A glutamate on a helix of the HTH domain-containing protein from Halovenus anchors this binding site, offering a nanobody both its charged side chain and its backbone.

Target sequence: MSEHGRETTYGLEDVTAVFEAREDYAEPLTATEVADELGCSRRTALNKLHDLESETDLTSKTVGARSRVWWIPVHV

Starting nanobody: QVQLVETGGGLVQPGGSLRLSCTASGFLANARIMTWYRQAPGKQRELVAVINTALDSTNYTDSVRGRFTISRDNTKNMVYLQMNSLKPEDTAVYYCNVVLSKSWGQGTQVTVSS

Predicted starting complex, target first:
């Protein structure tokens, strides 16, 4: 299976780069915003965000009734 | 998994200087944002400095601006914190981190005292 751990890590690095390129790297982003930056579908971005959240301290929460945002936590 | 090793702390007199070093290895060691934090006894850990090589930028908390300089050597995966004009209030354990890391290193103690 994970002879291709590089591919999973590569995909996670791409999502991380979306946040790193923001002027405020801790800015919460929606899956749509991430998808726009990656040039992929919202479903693909959502899957990548869930993967990154499972592997790192990327954090998310539901905002309002139906939106979810993700952010890089600041440890202060 | 990221492994973080901080070195370079010590005891110095006010007005002195120290240079801290940080090595990151493992998963996310190539992240473009690396940070220095510090934690004084009984206080919350606070952000000290950020380097972002994606934006070619650095930023600092107000209390260290002009005295501390964060820098990075990408060829060695090393991050540095040059600390000049040290004051007793800079006394803390200093930690480096890479963005999204779940783990912390042991930190390096900086003590500024007469």
């Amino acid at each position: 299976m994970s002879e291709h751990g590089r591919e999973t890590t590569y995909g996670l690095e791409d999502v991380t780069a979306v946040f790193e390129a923001r002027e405020d790297y801790a800015e919460p982003l929606t899956a749509t915003e991430v998808a726009d930056e990656l040039g992929c579908s919202r479903r693909t971005a959502l899957n990548k965000l869930h993967d990154l959240e499972s592997e790192t301290d990327l954090t998310s929460k539901t905002v309002g009734a139906r939106s979810r945002v993700w952010w890089i936590p600041v440890h202060v | 998994q990221v492994q973080l090793v901080e070195t370079g702390g010590g005891l110095v007199q006010p007005g002195g200087s120290l240079r801290l070093s940080c090595t990151a290895s493992g998963f996310l060691a190539n992240a473009r944002i690396m940070t220095w934090y510090r934690q004084a006894p009984g206080k919350q850990r606070e952000l000290v400095a950020v380097i972002n090589t994606a934006l070619d930028s650095t930023n600092y908390t107000d209390s260290v601006r002009g005295r501390f300089t964060i820098s990075r050597d990408n060829t060695k995966n090393m991050v540095y914190l040059q600390m000049n004009s040290l004051k007793p209030e800079d006394t803390a354990v200093y930690y480096c981190n890479v963005v999204l890391s779940k783990s912390w290193g042991q930190g390096t103690q900086v003590t500024v005292s007469s």

That glutamate, target Glu20, forms a salt bridge with binder Arg32 and hydrogen bonds with the CDR1 backbone and with Asn52 of CDR2. Nearby, binder Leu100 in CDR3 rests on a largely hydrophobic patch. All structures here, and all verdicts on whether a mutation helps, harms or leaves binding alone, are computed rather than measured. Each candidate is made from the best design so far, the incumbent, and compared with it.

## Candidate 1

I33Q with L55W gives a far poorer predicted binder. In the incumbent, Ile33 of CDR1 lies against target Glu20 and Tyr25, while Leu55 of CDR2 meets target Glu23. The candidate cannot be placed reliably, so its contacts are unknown; polar glutamine may be a poor partner for the tyrosine ring.

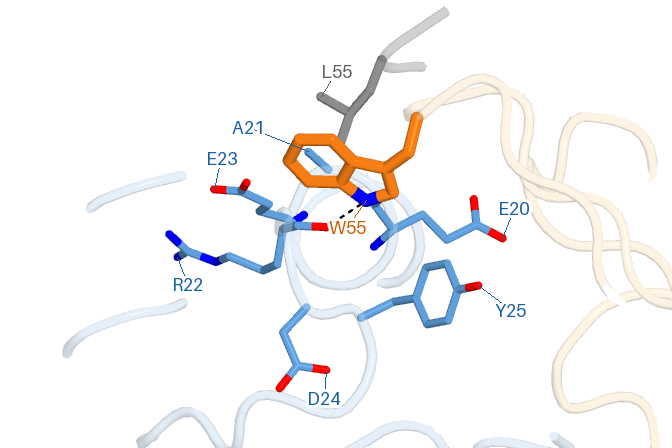
L55W near target Glu20, Glu23 and Tyr25, with the old side chain gray, the new one orange and target residues blue. Dashes in these pictures mark polar contacts in a single prediction; some don't hold up in repeat predictions, and the text doesn't count them.

## Candidate 2

V50L and L100G together rank far lower. Val50 in CDR2 only grazes target Tyr25, but Leu100 nestles among target Thr16, Leu52, Thr56, Leu58 and Ile72. No dependable pose emerges, plausibly because glycine leaves that patch uncovered and loosens CDR3.

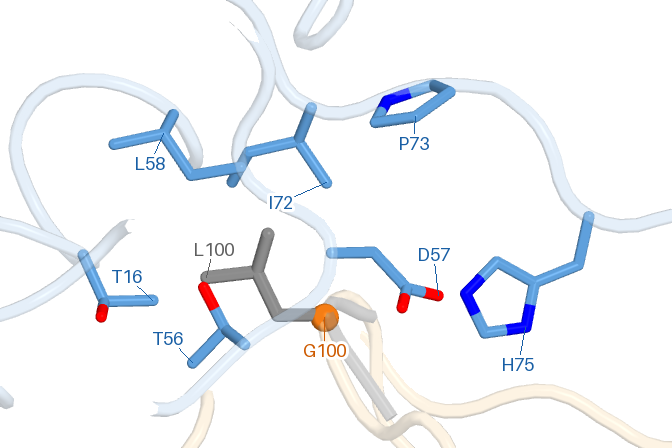
L100G beside target Thr16, Thr56, Leu58 and Ile72.

## Candidate 3

A31S with L55R is predicted to improve binding. In CDR1, serine adds a hydroxyl that hydrogen bonds to target Glu20, which alanine hardly reached. Arg55 keeps the contact with target Glu23, extends along Ala21 and Arg22, and bonds to the Ala21 backbone. Either gain could account for the result, and both mutations are carried forward.

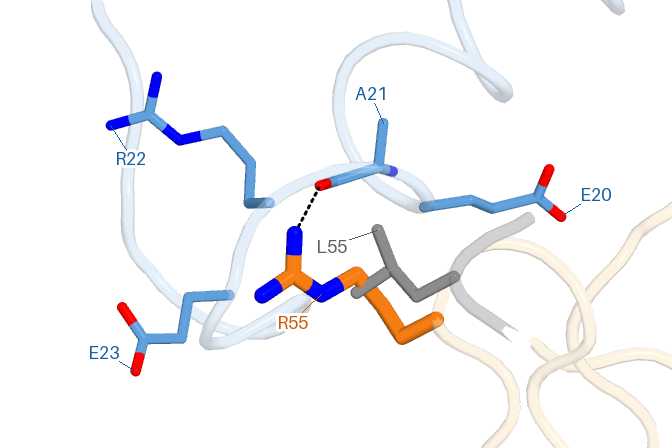
L55R beside target Ala21, Arg22 and Glu23.

## Candidate 4

Combining F27L and N52H yields a poorer predicted binder. The Phe27 ring in CDR1 covers target Leu12, Glu55 and Thr56, whereas the smaller leucine merely brushes Leu12 and Glu13. His52 preserves the hydrogen bond to the target Glu20 backbone, but binder Arg32 loses its salt bridge to that residue.

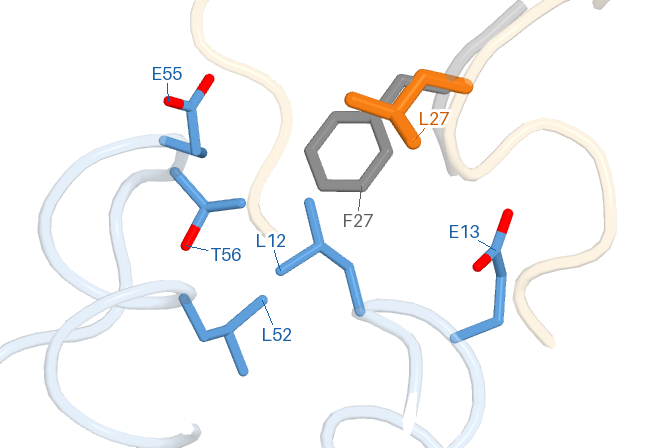
F27L near target Leu12, Glu55 and Thr56.

## Candidate 5

R55V and K102R are predicted to stabilize the complex. Lys102 in CDR3 already bonds to the backbone of target Ser54 and Thr56. Arginine adds the Glu53 backbone and a salt bridge with Asp57, suggesting that its broad guanidinium group suits this acidic helix end. Val55 retains only packing against target Ala21, while binder Asn59 and Val99 pick up target Val76 and Val74, respectively. This candidate becomes the incumbent.

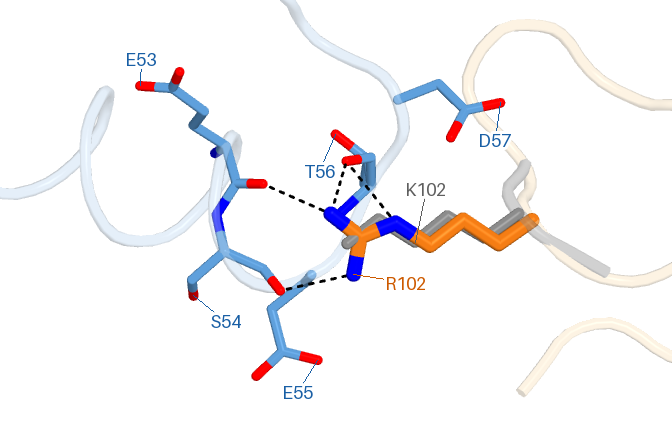
K102R with target Glu53, Ser54, Thr56 and Asp57.

## Candidate 6

With L28H and I33H, the candidate ranks much lower. Leu28 in CDR1 lightly touches target Glu13, Thr16 and Thr56, and Ile33 sits against target Glu20 and Tyr25. Flat, polar rings may substitute badly for these aliphatic groups, though there is no reliable pose to confirm it.

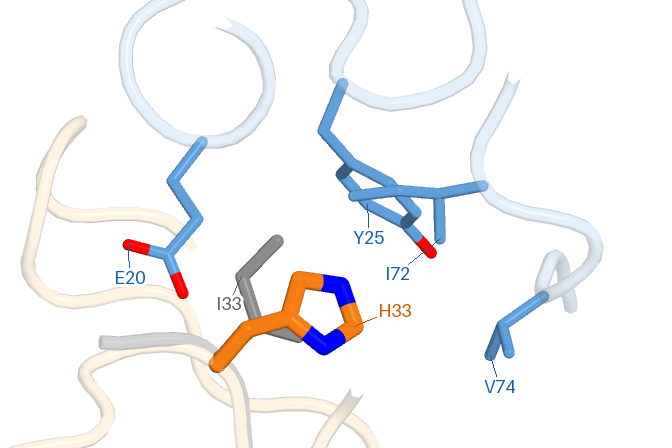
I33H, laid onto the earlier design's pose, near target Glu20 and Tyr25.

## Candidate 7

R32H with L100I makes a better predicted binder. Ile100 keeps the backbone hydrogen bond with target Asp57 and trades contact with Leu58 for Thr16 and Leu52, so its branching may fit the patch better. His32 holds target Glu20 just as Arg32 does in the incumbent, which already lacks the salt bridge. Binder Leu28 also settles against target Glu13. Both mutations join the incumbent.

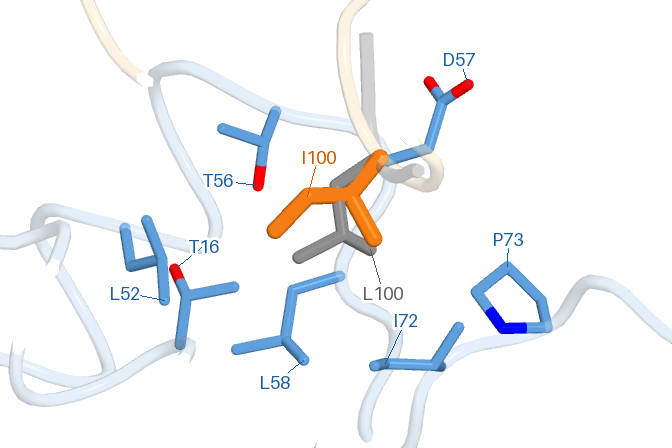
L100I among target Thr16, Leu52, Leu58 and Ile72.

## Candidate 8

S31T plus N59V is predicted to impair binding. Ser31 by now only skims target Thr16 and Glu20. Threonine presses against Thr16, but binder Ile100 loses that same contact, perhaps an unfavorable exchange. In CDR2, Val59 meets target Val76 as asparagine did. Since CDR1 gains other interactions, the contacts do not clearly explain the decline.

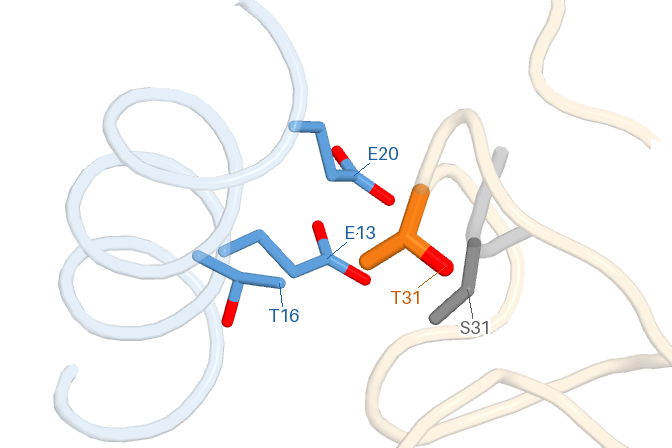
S31T near target Glu13, Thr16 and Glu20.

## Candidate 9

F27I and S31G are predicted to destabilize the complex greatly. Phe27 spans target Leu12, Glu13 and Thr56, while isoleucine scarcely reaches Glu13. Gly31, like serine, makes little contact. Binder Leu28 loses its backbone bond to target Glu13, suggesting that CDR1 is less well seated.

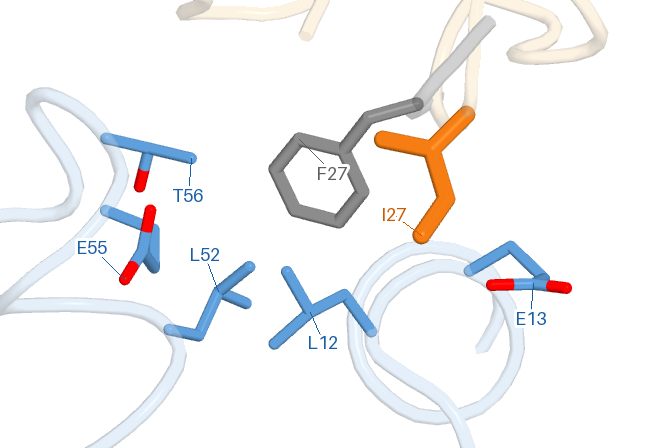
F27I near target Leu12, Glu13 and Thr56.

## Candidate 10

The pair F27W and L28V ranks far below the incumbent. Tryptophan reaches the same target residues as phenylalanine, but Val28 gives up both the packing and the backbone bond with target Glu13. Binder framework residue Leu47 also leaves target Val74 and His75. The bulkier ring or the shorter valine may shift the nanobody.

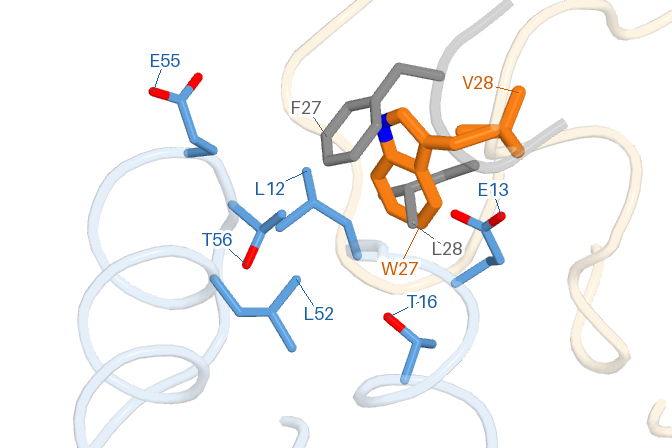
F27W and L28V beside target Leu12, Glu13 and Thr56.

## Candidate 11

S31G with H32F is a much poorer predicted binder. Ser31 is peripheral, whereas His32 lies against target Glu20 and bonds to it through the backbone. The new pose is uncertain; flexible glycine beside a nonpolar ring may disturb the loop around the carboxylate.

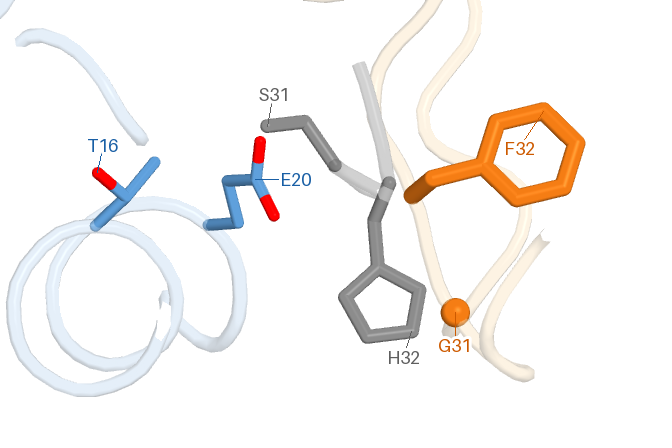
H32F and S31G near target Thr16 and Glu20.

## Candidate 12

L28E and N52K are predicted to impair binding severely. Leu28 normally engages target Glu13, so a glutamate here could be repelled. Lysine, meanwhile, replaces the short amide that bonds to the target Glu20 backbone. Without a trustworthy pose, both explanations remain tentative.

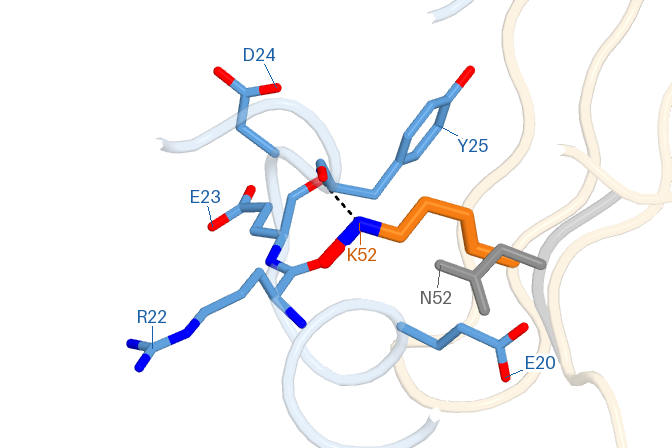
N52K near target Glu20, Glu23 and Tyr25.

## Candidate 13

V55L with N59V ranks much lower. Leu55 makes firmer contact with target Ala21 than valine does, but Val59 loses hold of target Val76. Binder Leu47 and Val99 also part from target Val74, so release of the target's C-terminal segment may outweigh the local gain.

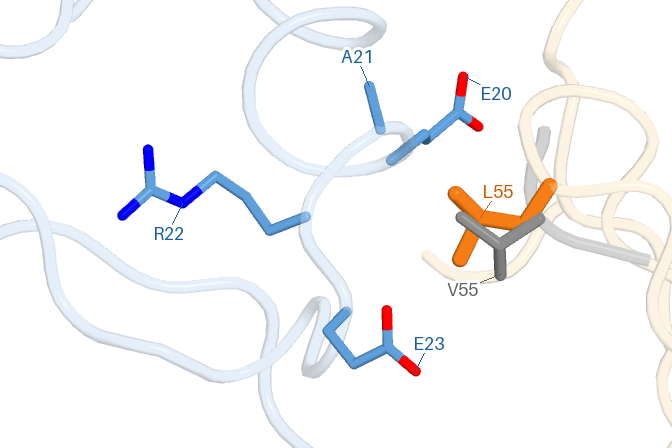
V55L beside target Glu20, Ala21 and Arg22.

## Candidate 14

F27Y and N52M produce a far poorer predicted binder. Tyrosine adds only a hydroxyl, yet the ring loses target Leu12 and Thr56. Met52 leans on target Tyr25, but its side chain cannot donate asparagine's hydrogen bond to the Glu20 backbone. Binder Ile33 also loses its backbone bond to that glutamate.

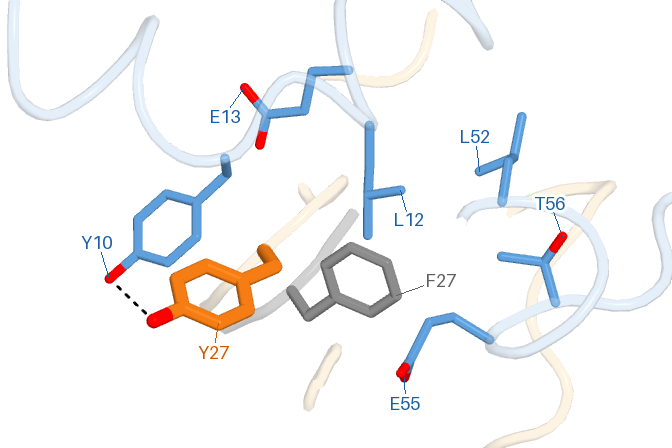
F27Y near target Leu12, Glu13 and Thr56.

## Candidate 15

N52K with V55M is predicted to destabilize the complex markedly. Lys52 bonds to the backbone of target Glu23 instead of Glu20 and lies against Tyr25, while Met55 reaches target Glu23. Binder Ile33 again loses its bond to target Glu20, although Ser31 gains one. A long side chain at position 52 may upset this network.

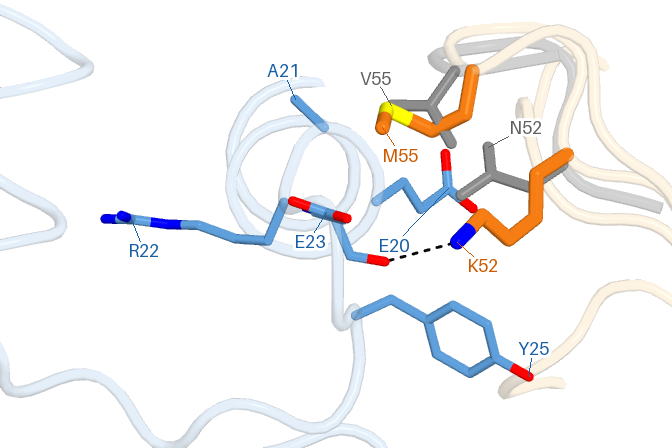
N52K and V55M with target Glu20, Glu23 and Tyr25.

## Candidate 16

Carrying I33V and S101E, this candidate ranks far lower. Val33 preserves isoleucine's contacts, and Glu101 in CDR3, like serine, only grazes target Asp57, so the local contacts explain little. Repulsion between the acids may contribute, as may the separation of binder Leu28 from target Glu13.

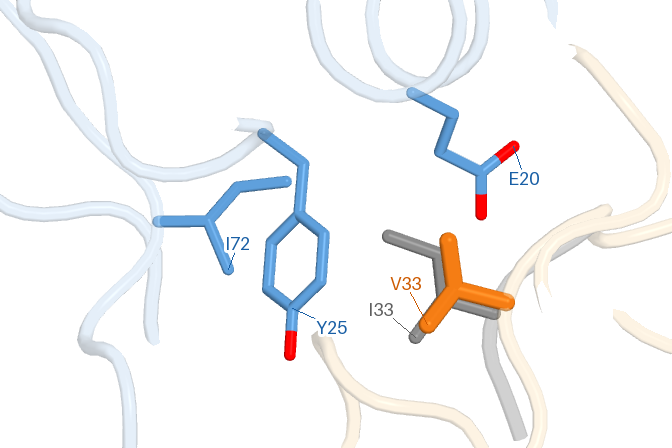
I33V beside target Glu20, Tyr25 and Ile72.

## Candidate 17

S101R with R102I is predicted to impair binding sharply. Arg101 takes over the salt bridge with target Asp57 and adds hydrogen bonds there, but Ile102 cannot replace arginine's bonds to the backbone of target Glu53, Ser54 and Thr56. Several CDR1 contacts disappear too. The arginine's placement appears to matter beyond its charge.

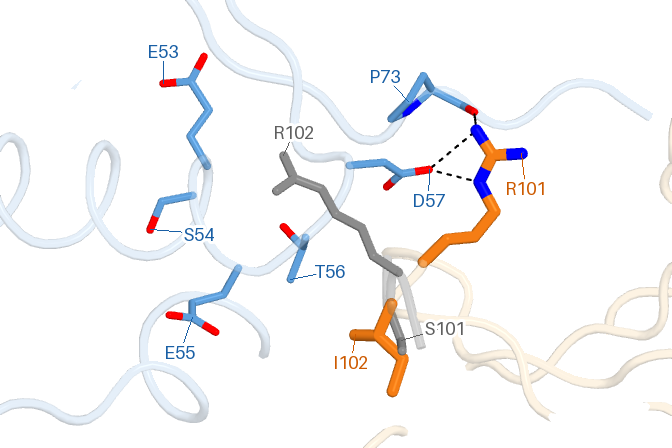
R102I and S101R near target Glu53, Ser54, Thr56 and Asp57.

## Candidate 18

I33K and N59D give a much poorer predicted binder. They introduce charges where Ile33 meets target Glu20 and Tyr25 and where Asn59 meets target Val76. No reliable pose results. Burying those charges may cost more than lysine could recover from the nearby glutamate.

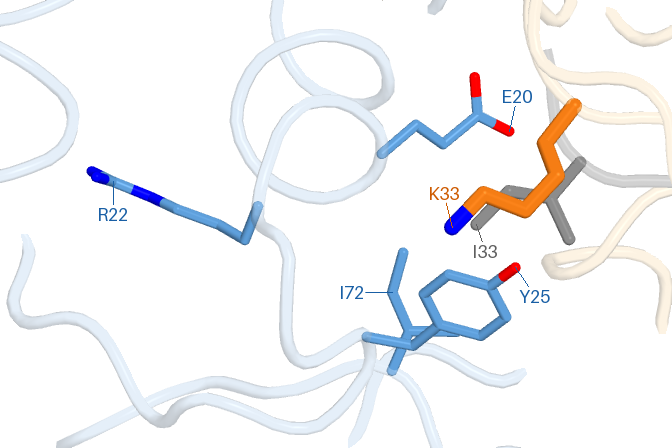
I33K near target Glu20, Tyr25 and Ile72.

## What the target favors

Candidate 7 is the best design overall and a far better predicted binder than the start, from which it differs by A31S, R32H, L55V, L100I and K102R.

Final sequence: QVQLVETGGGLVQPGGSLRLSCTASGFLANSHIMTWYRQAPGKQRELVAVINTAVDSTNYTDSVRGRFTISRDNTKNMVYLQMNSLKPEDTAVYYCNVVISRSWGQGTQVTVSS

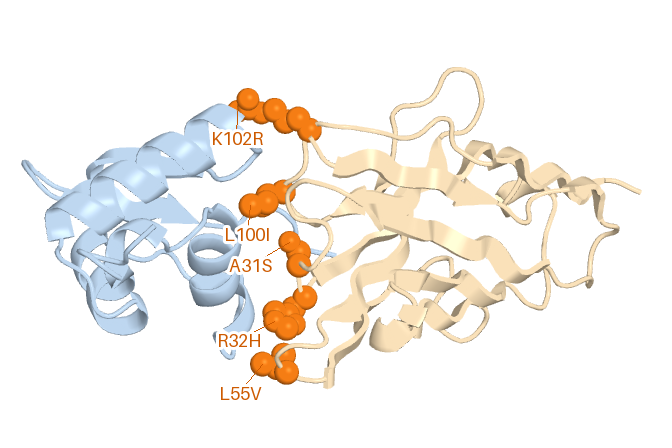
The final complex, with the target pale blue, the binder pale orange and side chains that differ from the start as orange spheres.

Because the mutations come in pairs, preferences at single positions are inferences. In CDR3, the predictions favor a branched hydrophobic residue, Ile100, on the patch around target Leu52 and Ile72, and Arg102 for target Asp57 and the backbone before it. Around target Glu20, they favor backbone hydrogen bonds from binder His32 and Ile33, an isoleucine side chain against target Tyr25, and the short amide of binder Asn52.

At the flanks, binder Phe27 and Leu28 cover the region of target Leu12 and Glu13, while binder Leu47, Val50, Asn59 and Val99 hold the target's C-terminal segment. Binder Ser31 and Val55 make little direct contact.

Within the pairs tried, the predictions disfavor replacing Phe27, even with another aromatic residue, or replacing Leu28 or Asn59. They also argue against polar or charged residues at binder position 33, larger ones at 52, glycine at 31 or 100, an acid at 101, and moving the arginine away from 102.